# Recognition of an anti-anti-sigma factor by a helical minibinder

The binder covers a largely helical face of an anti-anti-sigma factor from Actinomycetes, a nonpolar surface dotted with serines and threonines and bordered by acidic loops. All structures and binding changes here are computed predictions, not observations.

Target: MTAPLTLTTGHHPDGRPLLTAHGEIDLTTIAEFGAALATAVGDGRPVVVDLTGVDYLDSGAINALFTHADHLHLIVNPLLMSAMTVSGLTTLVTIEQSTTQA

Starting binder, 63 residues: DDIEKTAKELYKEMVKEGVKEAKELAKKSGKKTKEKIKRMFANLLENAEDLYKNFIKILKKKE

Each candidate carries substitutions in the template, the best binder so far. Every contact names the binder's residue first and the target's second.

## The nonpolar face and its polar borders

The first candidate is p.Phe41Ile + p.Lys61Arg. Phe41 rests on target Ser82, Ala83 and Val86, while Lys61 has no steady partner. Binding rises, per the model, and this becomes the template. Ile41 keeps Ser82, Arg61 forms a salt bridge with Asp70, and Glu21 gains a hydrogen bond to Thr85. Both added charge pairing and reduced bulk may help.

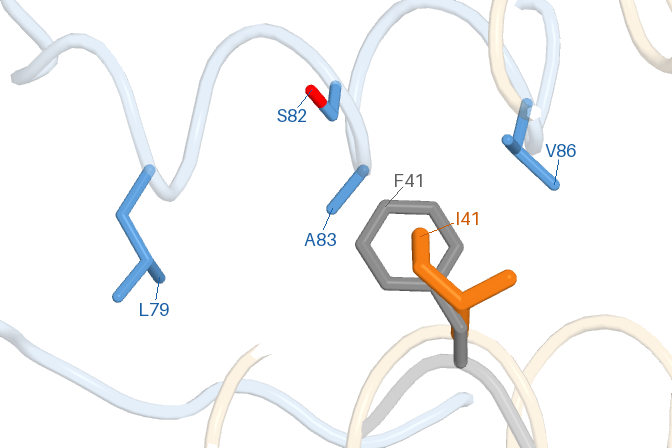
Binder p.Phe41Ile by target Ser82, Ala83 and Val86, with the old side chain gray, the new orange and target residues blue. The close-ups each come from a single predicted structure, whose polar contacts are dashed; the description keeps to bonds found in a majority of the models.

In p.Met14Ser + p.Ile58Val + p.Leu59Val + p.Lys62Asn, the outgoing Met14 touches target Gly88 and Thr91, Ile58 touches Phe66 and Leu92, Leu59 grazes Leu92, and Lys62 pairs with Asp70. Predicted affinity improves, and all four are kept. Ser14 hydrogen-bonds to the Thr85 backbone, Val58 adds Ala69, and Asn62 hydrogen-bonds to Asp70. Shorter side chains may let the helices sit closer.

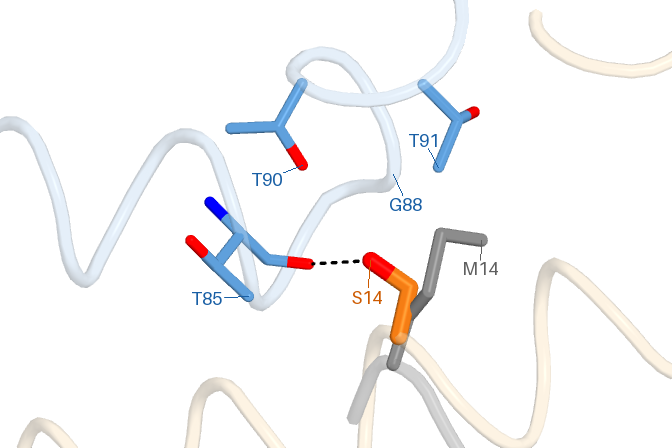
Binder p.Met14Ser by target Thr85, Gly88 and Thr91.

Next, p.Tyr11Phe + p.Asn43Asp alters a ring lying on target Ser87 and an amide contacting Asp58 and the Ser59 backbone. The modelled variant seems no different as a binder, so the template stands. Phe11 retains Ser87. Asp43 adds a hydrogen bond to Ser59, perhaps offset by repulsion from Asp58.

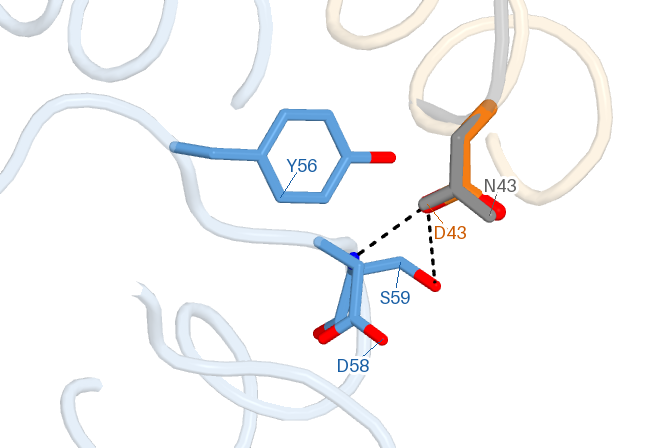
Binder p.Asn43Asp by target Tyr56, Asp58 and Ser59.

Candidate p.Ser14Thr + p.Ile41Thr + p.Leu44Ala + p.Arg61Phe replaces the partners of target Thr85 and Asp70, the lightly touching Ile41, and Leu44, which spans Asp58, Ser59, Ala83 and Val86. Computed binding drops sharply. Thr14 loses the backbone bond, Phe61 the salt bridge, and Ala44 the reach to Asp58 and Ser59; any could contribute.

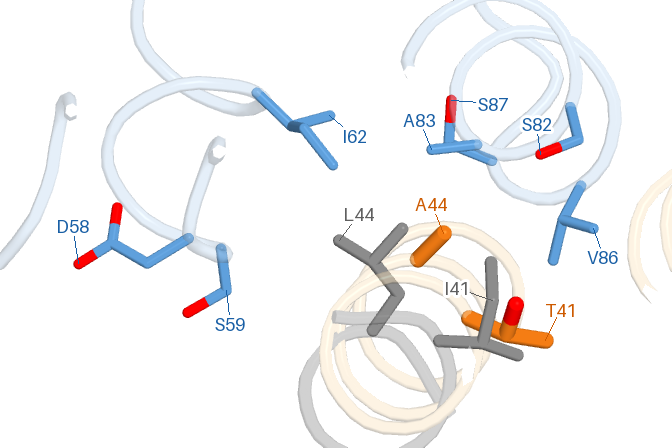
Binder p.Leu44Ala + p.Ile41Thr by target Ser59, Ala83 and Val86.

## Around target Phe66 and Ile62

With p.Val15Ala + p.Phe55Tyr, the departing valine skims target Thr85 and Val86, and the phenylalanine lies against Phe66, Gly88 and Leu92. Predicted affinity matches the template, which stays. Tyr55 preserves that packing and hydrogen-bonds to Thr91, perhaps merely repaying the cost of taking its hydroxyl out of water.

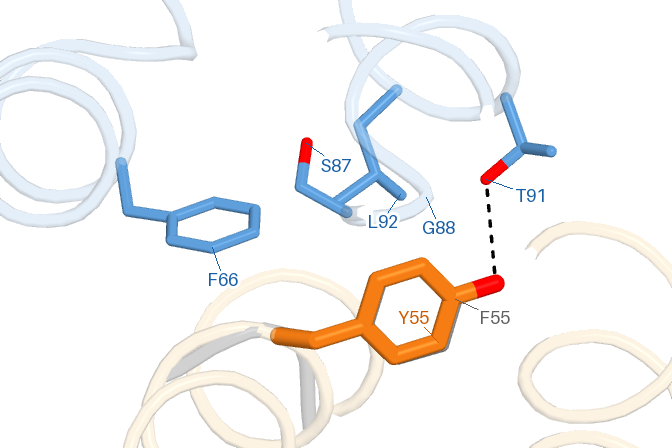
Binder p.Phe55Tyr by target Phe66, Thr91 and Leu92.

Before p.Asp50Ala + p.Leu51Phe + p.Arg61Ile + p.Asn62His, Asp50 brushes target Asn63, Leu51 meets Ser59 and Ile62, and Arg61 and Asn62 both engage Asp70. The modelled variant is a much weaker binder. His62 keeps its hydrogen bond, but Ile61 forfeits the salt bridge. Phe51 spreads onto Asn63, Phe66 and Ser87, possibly prising neighbours away, since Leu44 leaves Val86 and Val58 leaves Phe66.

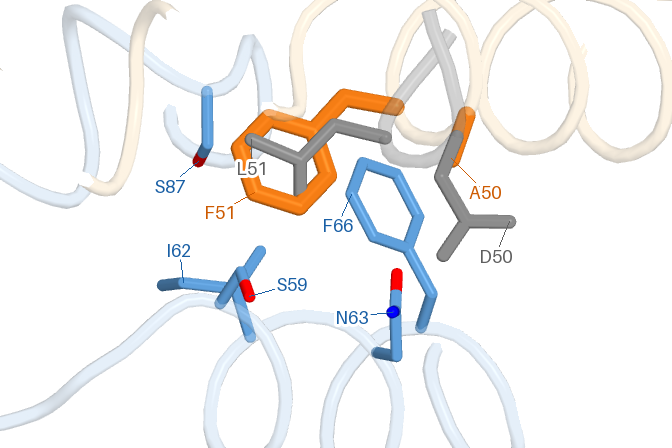
Binder p.Leu51Phe + p.Asp50Ala by target Ile62, Asn63 and Phe66.

Candidate p.Val15Ala + p.Leu51Val + p.Glu63Ala trims the marginal Val15, the leucine on target Ser59 and Ile62, and a glutamate without steady contacts. The model has binding rise, making this the template. Val51 shifts to Ser87, while Leu44 gains Ile62 and Val59 settles on Leu92. The smaller residue at 51 plausibly lets its neighbours close in.

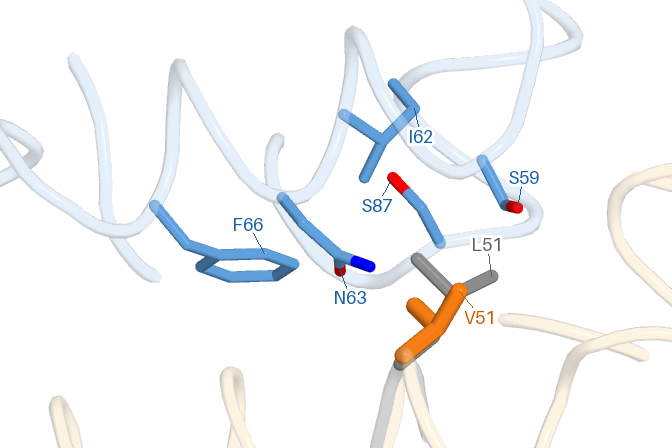
Binder p.Leu51Val by target Ser59, Ile62 and Ser87.

## The acidic loops and the central packing

In p.Glu21Tyr + p.Lys32Ile + p.Lys36Gln + p.Ile37Gln, Glu21 starts out bonded to target Thr85, Lys32 unpartnered, Lys36 paired with Glu24 and Asp55, and Ile37 against Leu79. A large loss of affinity is predicted. Tyr21 moves to Met81 and Gln97, and neither glutamine holds a contact. Neutralizing a lysine beside acidic loops is probably part of the cost.

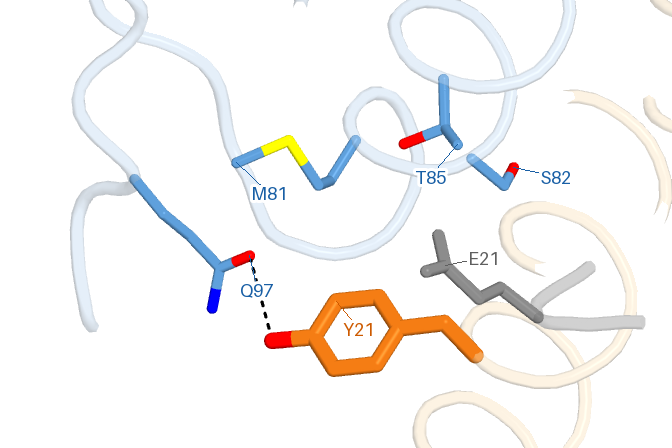
Binder p.Glu21Tyr by target Met81, Thr85 and Gln97.

The pair p.Leu45Phe + p.Val58Phe enlarges a leucine grazing target Val86 and a valine nestled among Phe66, Ala69 and Leu92. The modelled complex is far weaker. Phe45 reaches Val86, but Phe58 trades Phe66 for Asp70, and Leu44 loses Ile62. The rings may be too bulky for close seating.

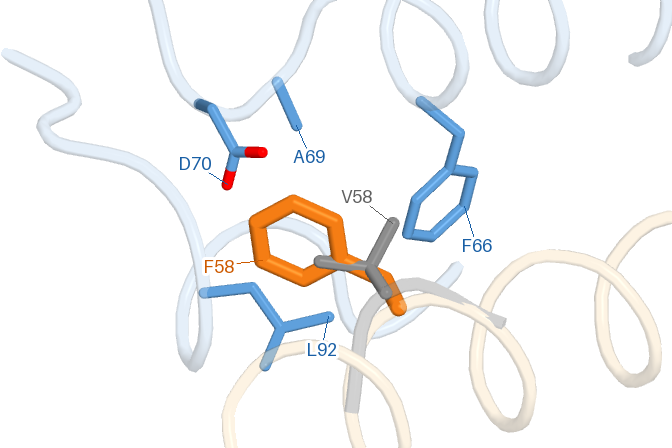
Binder p.Val58Phe by target Phe66, Ala69, Asp70 and Leu92.

Candidate p.Ile41Phe + p.Phe55Leu changes the isoleucine on target Ser82 and Val86 and the ring on Phe66, Gly88 and Leu92. Binding falls steeply, per the model. Both replacements keep those partners, yet Ser14 and Glu21 lose their hydrogen bonds to Thr85. Phe41 may displace helix 1, or Leu55 may fill its site less well.

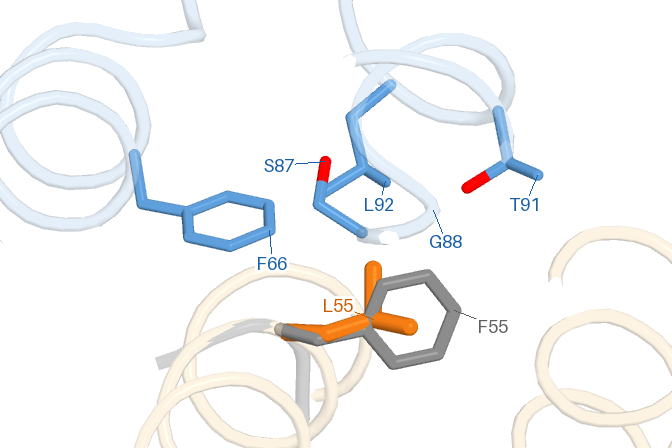
Binder p.Phe55Leu by target Phe66, Gly88 and Leu92.

In p.Leu45Ser + p.Asn54Asp, the leucine only skirts target Val86, while the asparagine hydrogen-bonds to Asn63 and touches Phe66. Expected affinity is level, leaving the template unchanged. Ser45 makes no steady contact, and Asp54 reproduces the amide's contacts, probably because their shapes are alike.

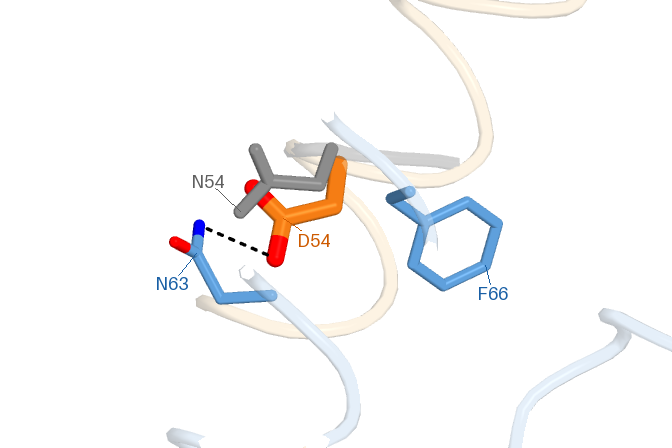
Binder p.Asn54Asp by target Asn63 and Phe66.

Candidate p.Arg39Val + p.Leu44Arg removes an arginine lying on target Tyr56 and the leucine among Ser59, Ile62, Ala83 and Val86. It is predicted to bind far more weakly. No reliable bound arrangement emerges, so new contacts are unknown, though burying a charge at 44 would probably be costly.

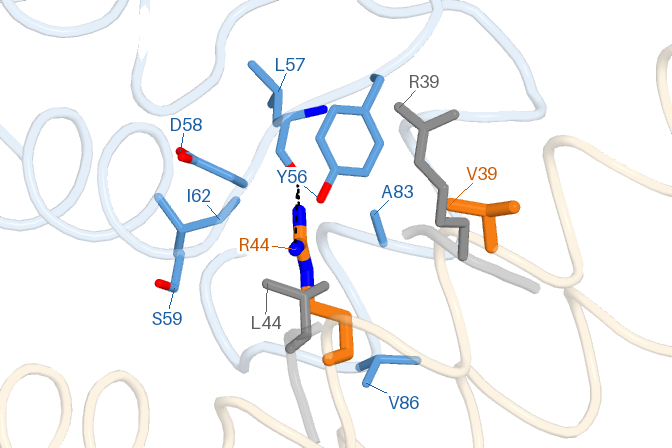
Binder p.Leu44Arg + p.Arg39Val by target Tyr56, Ile62 and Val86.

## Target Thr85 and the neighbouring surface

With p.Gly18Ala + p.Phe55Tyr, a glycine just within reach of target Ser82, Thr85 and Val86 changes alongside the ring on Phe66, Gly88 and Leu92. Computed binding drops heavily. Ala18 presses on Thr85 and Val86, and Ser14 loses its backbone bond. Tyr55 was tolerated earlier, so the added methyl is the likelier cause, although here the tyrosine lacks its bond to Thr91.

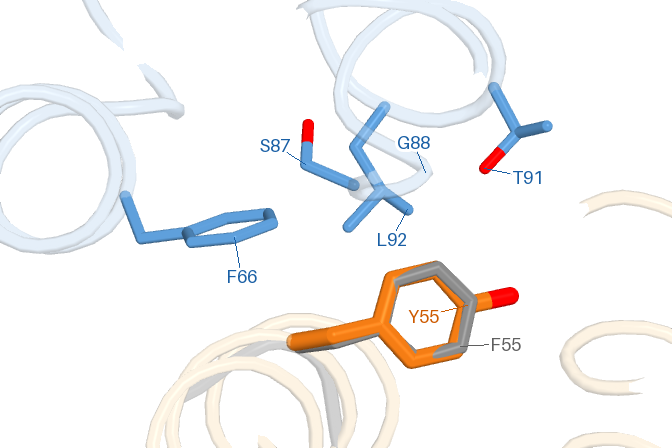
Binder p.Phe55Tyr by target Phe66, Gly88 and Thr91.

Candidate p.Tyr11Thr + p.Glu21Leu + p.Leu25Tyr + p.Lys36Tyr replaces, respectively, the partners of target Ser87, of Thr85, of Pro78 and Leu79, and of Glu24 and Asp55. Predicted affinity falls far below the template's. Tyr25 keeps its packing, but Thr11 disengages, Leu21 moves to Met81 and Ser82, and Tyr36 only skims the acids. The lost polar anchors probably matter.

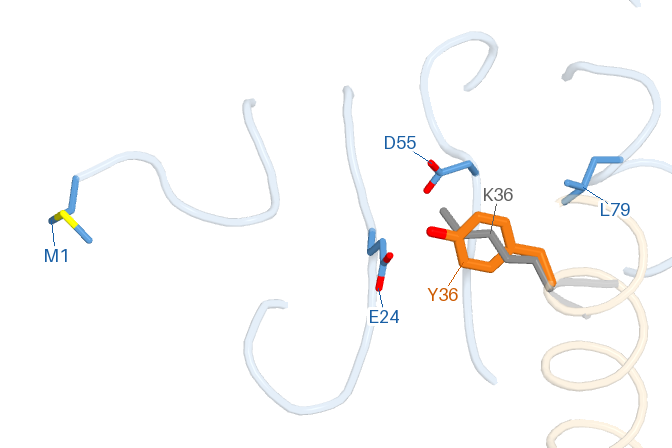
Binder p.Lys36Tyr by target Glu24, Asp55 and Leu79.

The pair p.Leu44Asn + p.Asn62His exchanges the leucine among target Ser59, Ile62, Ala83 and Val86 and the asparagine bonded to Asp70. The modelled variant is a weaker binder. His62 preserves the bond, whereas Asn44 retains only Ser59, suggesting that an amide poorly suits this nonpolar patch.

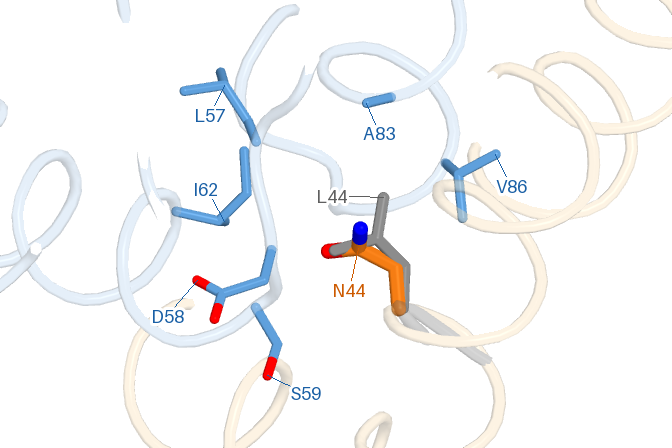
Binder p.Leu44Asn by target Ser59, Ile62, Ala83 and Val86.

In p.Ser14Ile + p.Ile37Leu, the serine bonds to the target's Thr85 backbone and the isoleucine touches Leu79. The model shows binding falling sharply. Leu37 keeps Leu79, but Ile14 has no hydroxyl and contacts Thr91 instead, while Glu17 and Glu21 stop packing against Thr85. Bulk at 14 may lift helix 1 away.

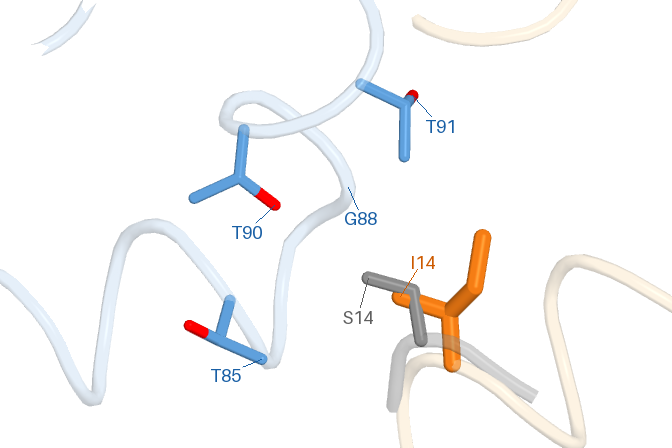
Binder p.Ser14Ile by target Thr85, Gly88 and Thr91.

## The interface as a whole

The best design combines p.Met14Ser + p.Val15Ala + p.Phe41Ile + p.Leu51Val + p.Ile58Val + p.Leu59Val + p.Lys61Arg + p.Lys62Asn + p.Glu63Ala. It is predicted to bind far better than the start, with a confidently modelled interface.

Final binder: DDIEKTAKELYKESAKEGVKEAKELAKKSGKKTKEKIKRMIANLLENAEDVYKNFIKVVKRNA

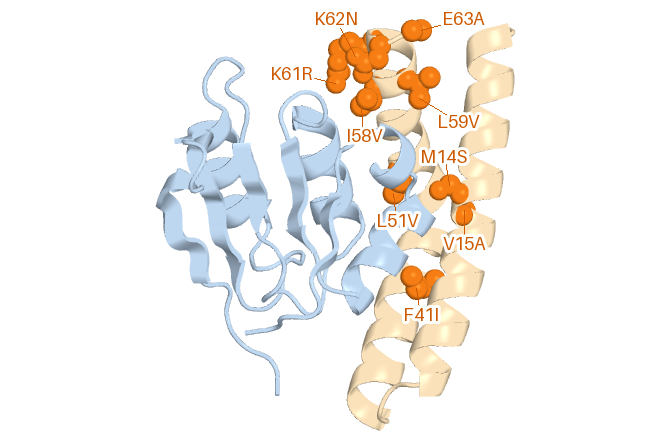
The final complex, target pale blue and binder pale orange, with side chains that differ from the start as orange spheres.

Because substitutions came in groups, each position's role is inferred. The predictions favor a nonpolar centre: binder Leu44 over target Ile62, Ala83 and Val86, the unvaried Met40 over Tyr56 and Leu79, and an aromatic residue at 55 against Phe66 and Leu92. Around it they favor compact, branched side chains at binder 41, 51 and 58, with serine at 14 and glycine at 18 where helix 1 approaches the target.

At the edges, they favor binder Lys36 facing target Glu24 and Asp55, Arg61 and a hydrogen-bond donor at 62 facing Asp70, and Glu21 facing Thr85. They disfavor a shortened, polar or charged residue at 44, loss of the edge salt bridges, and added bulk at the compact positions, even when it brings new contacts.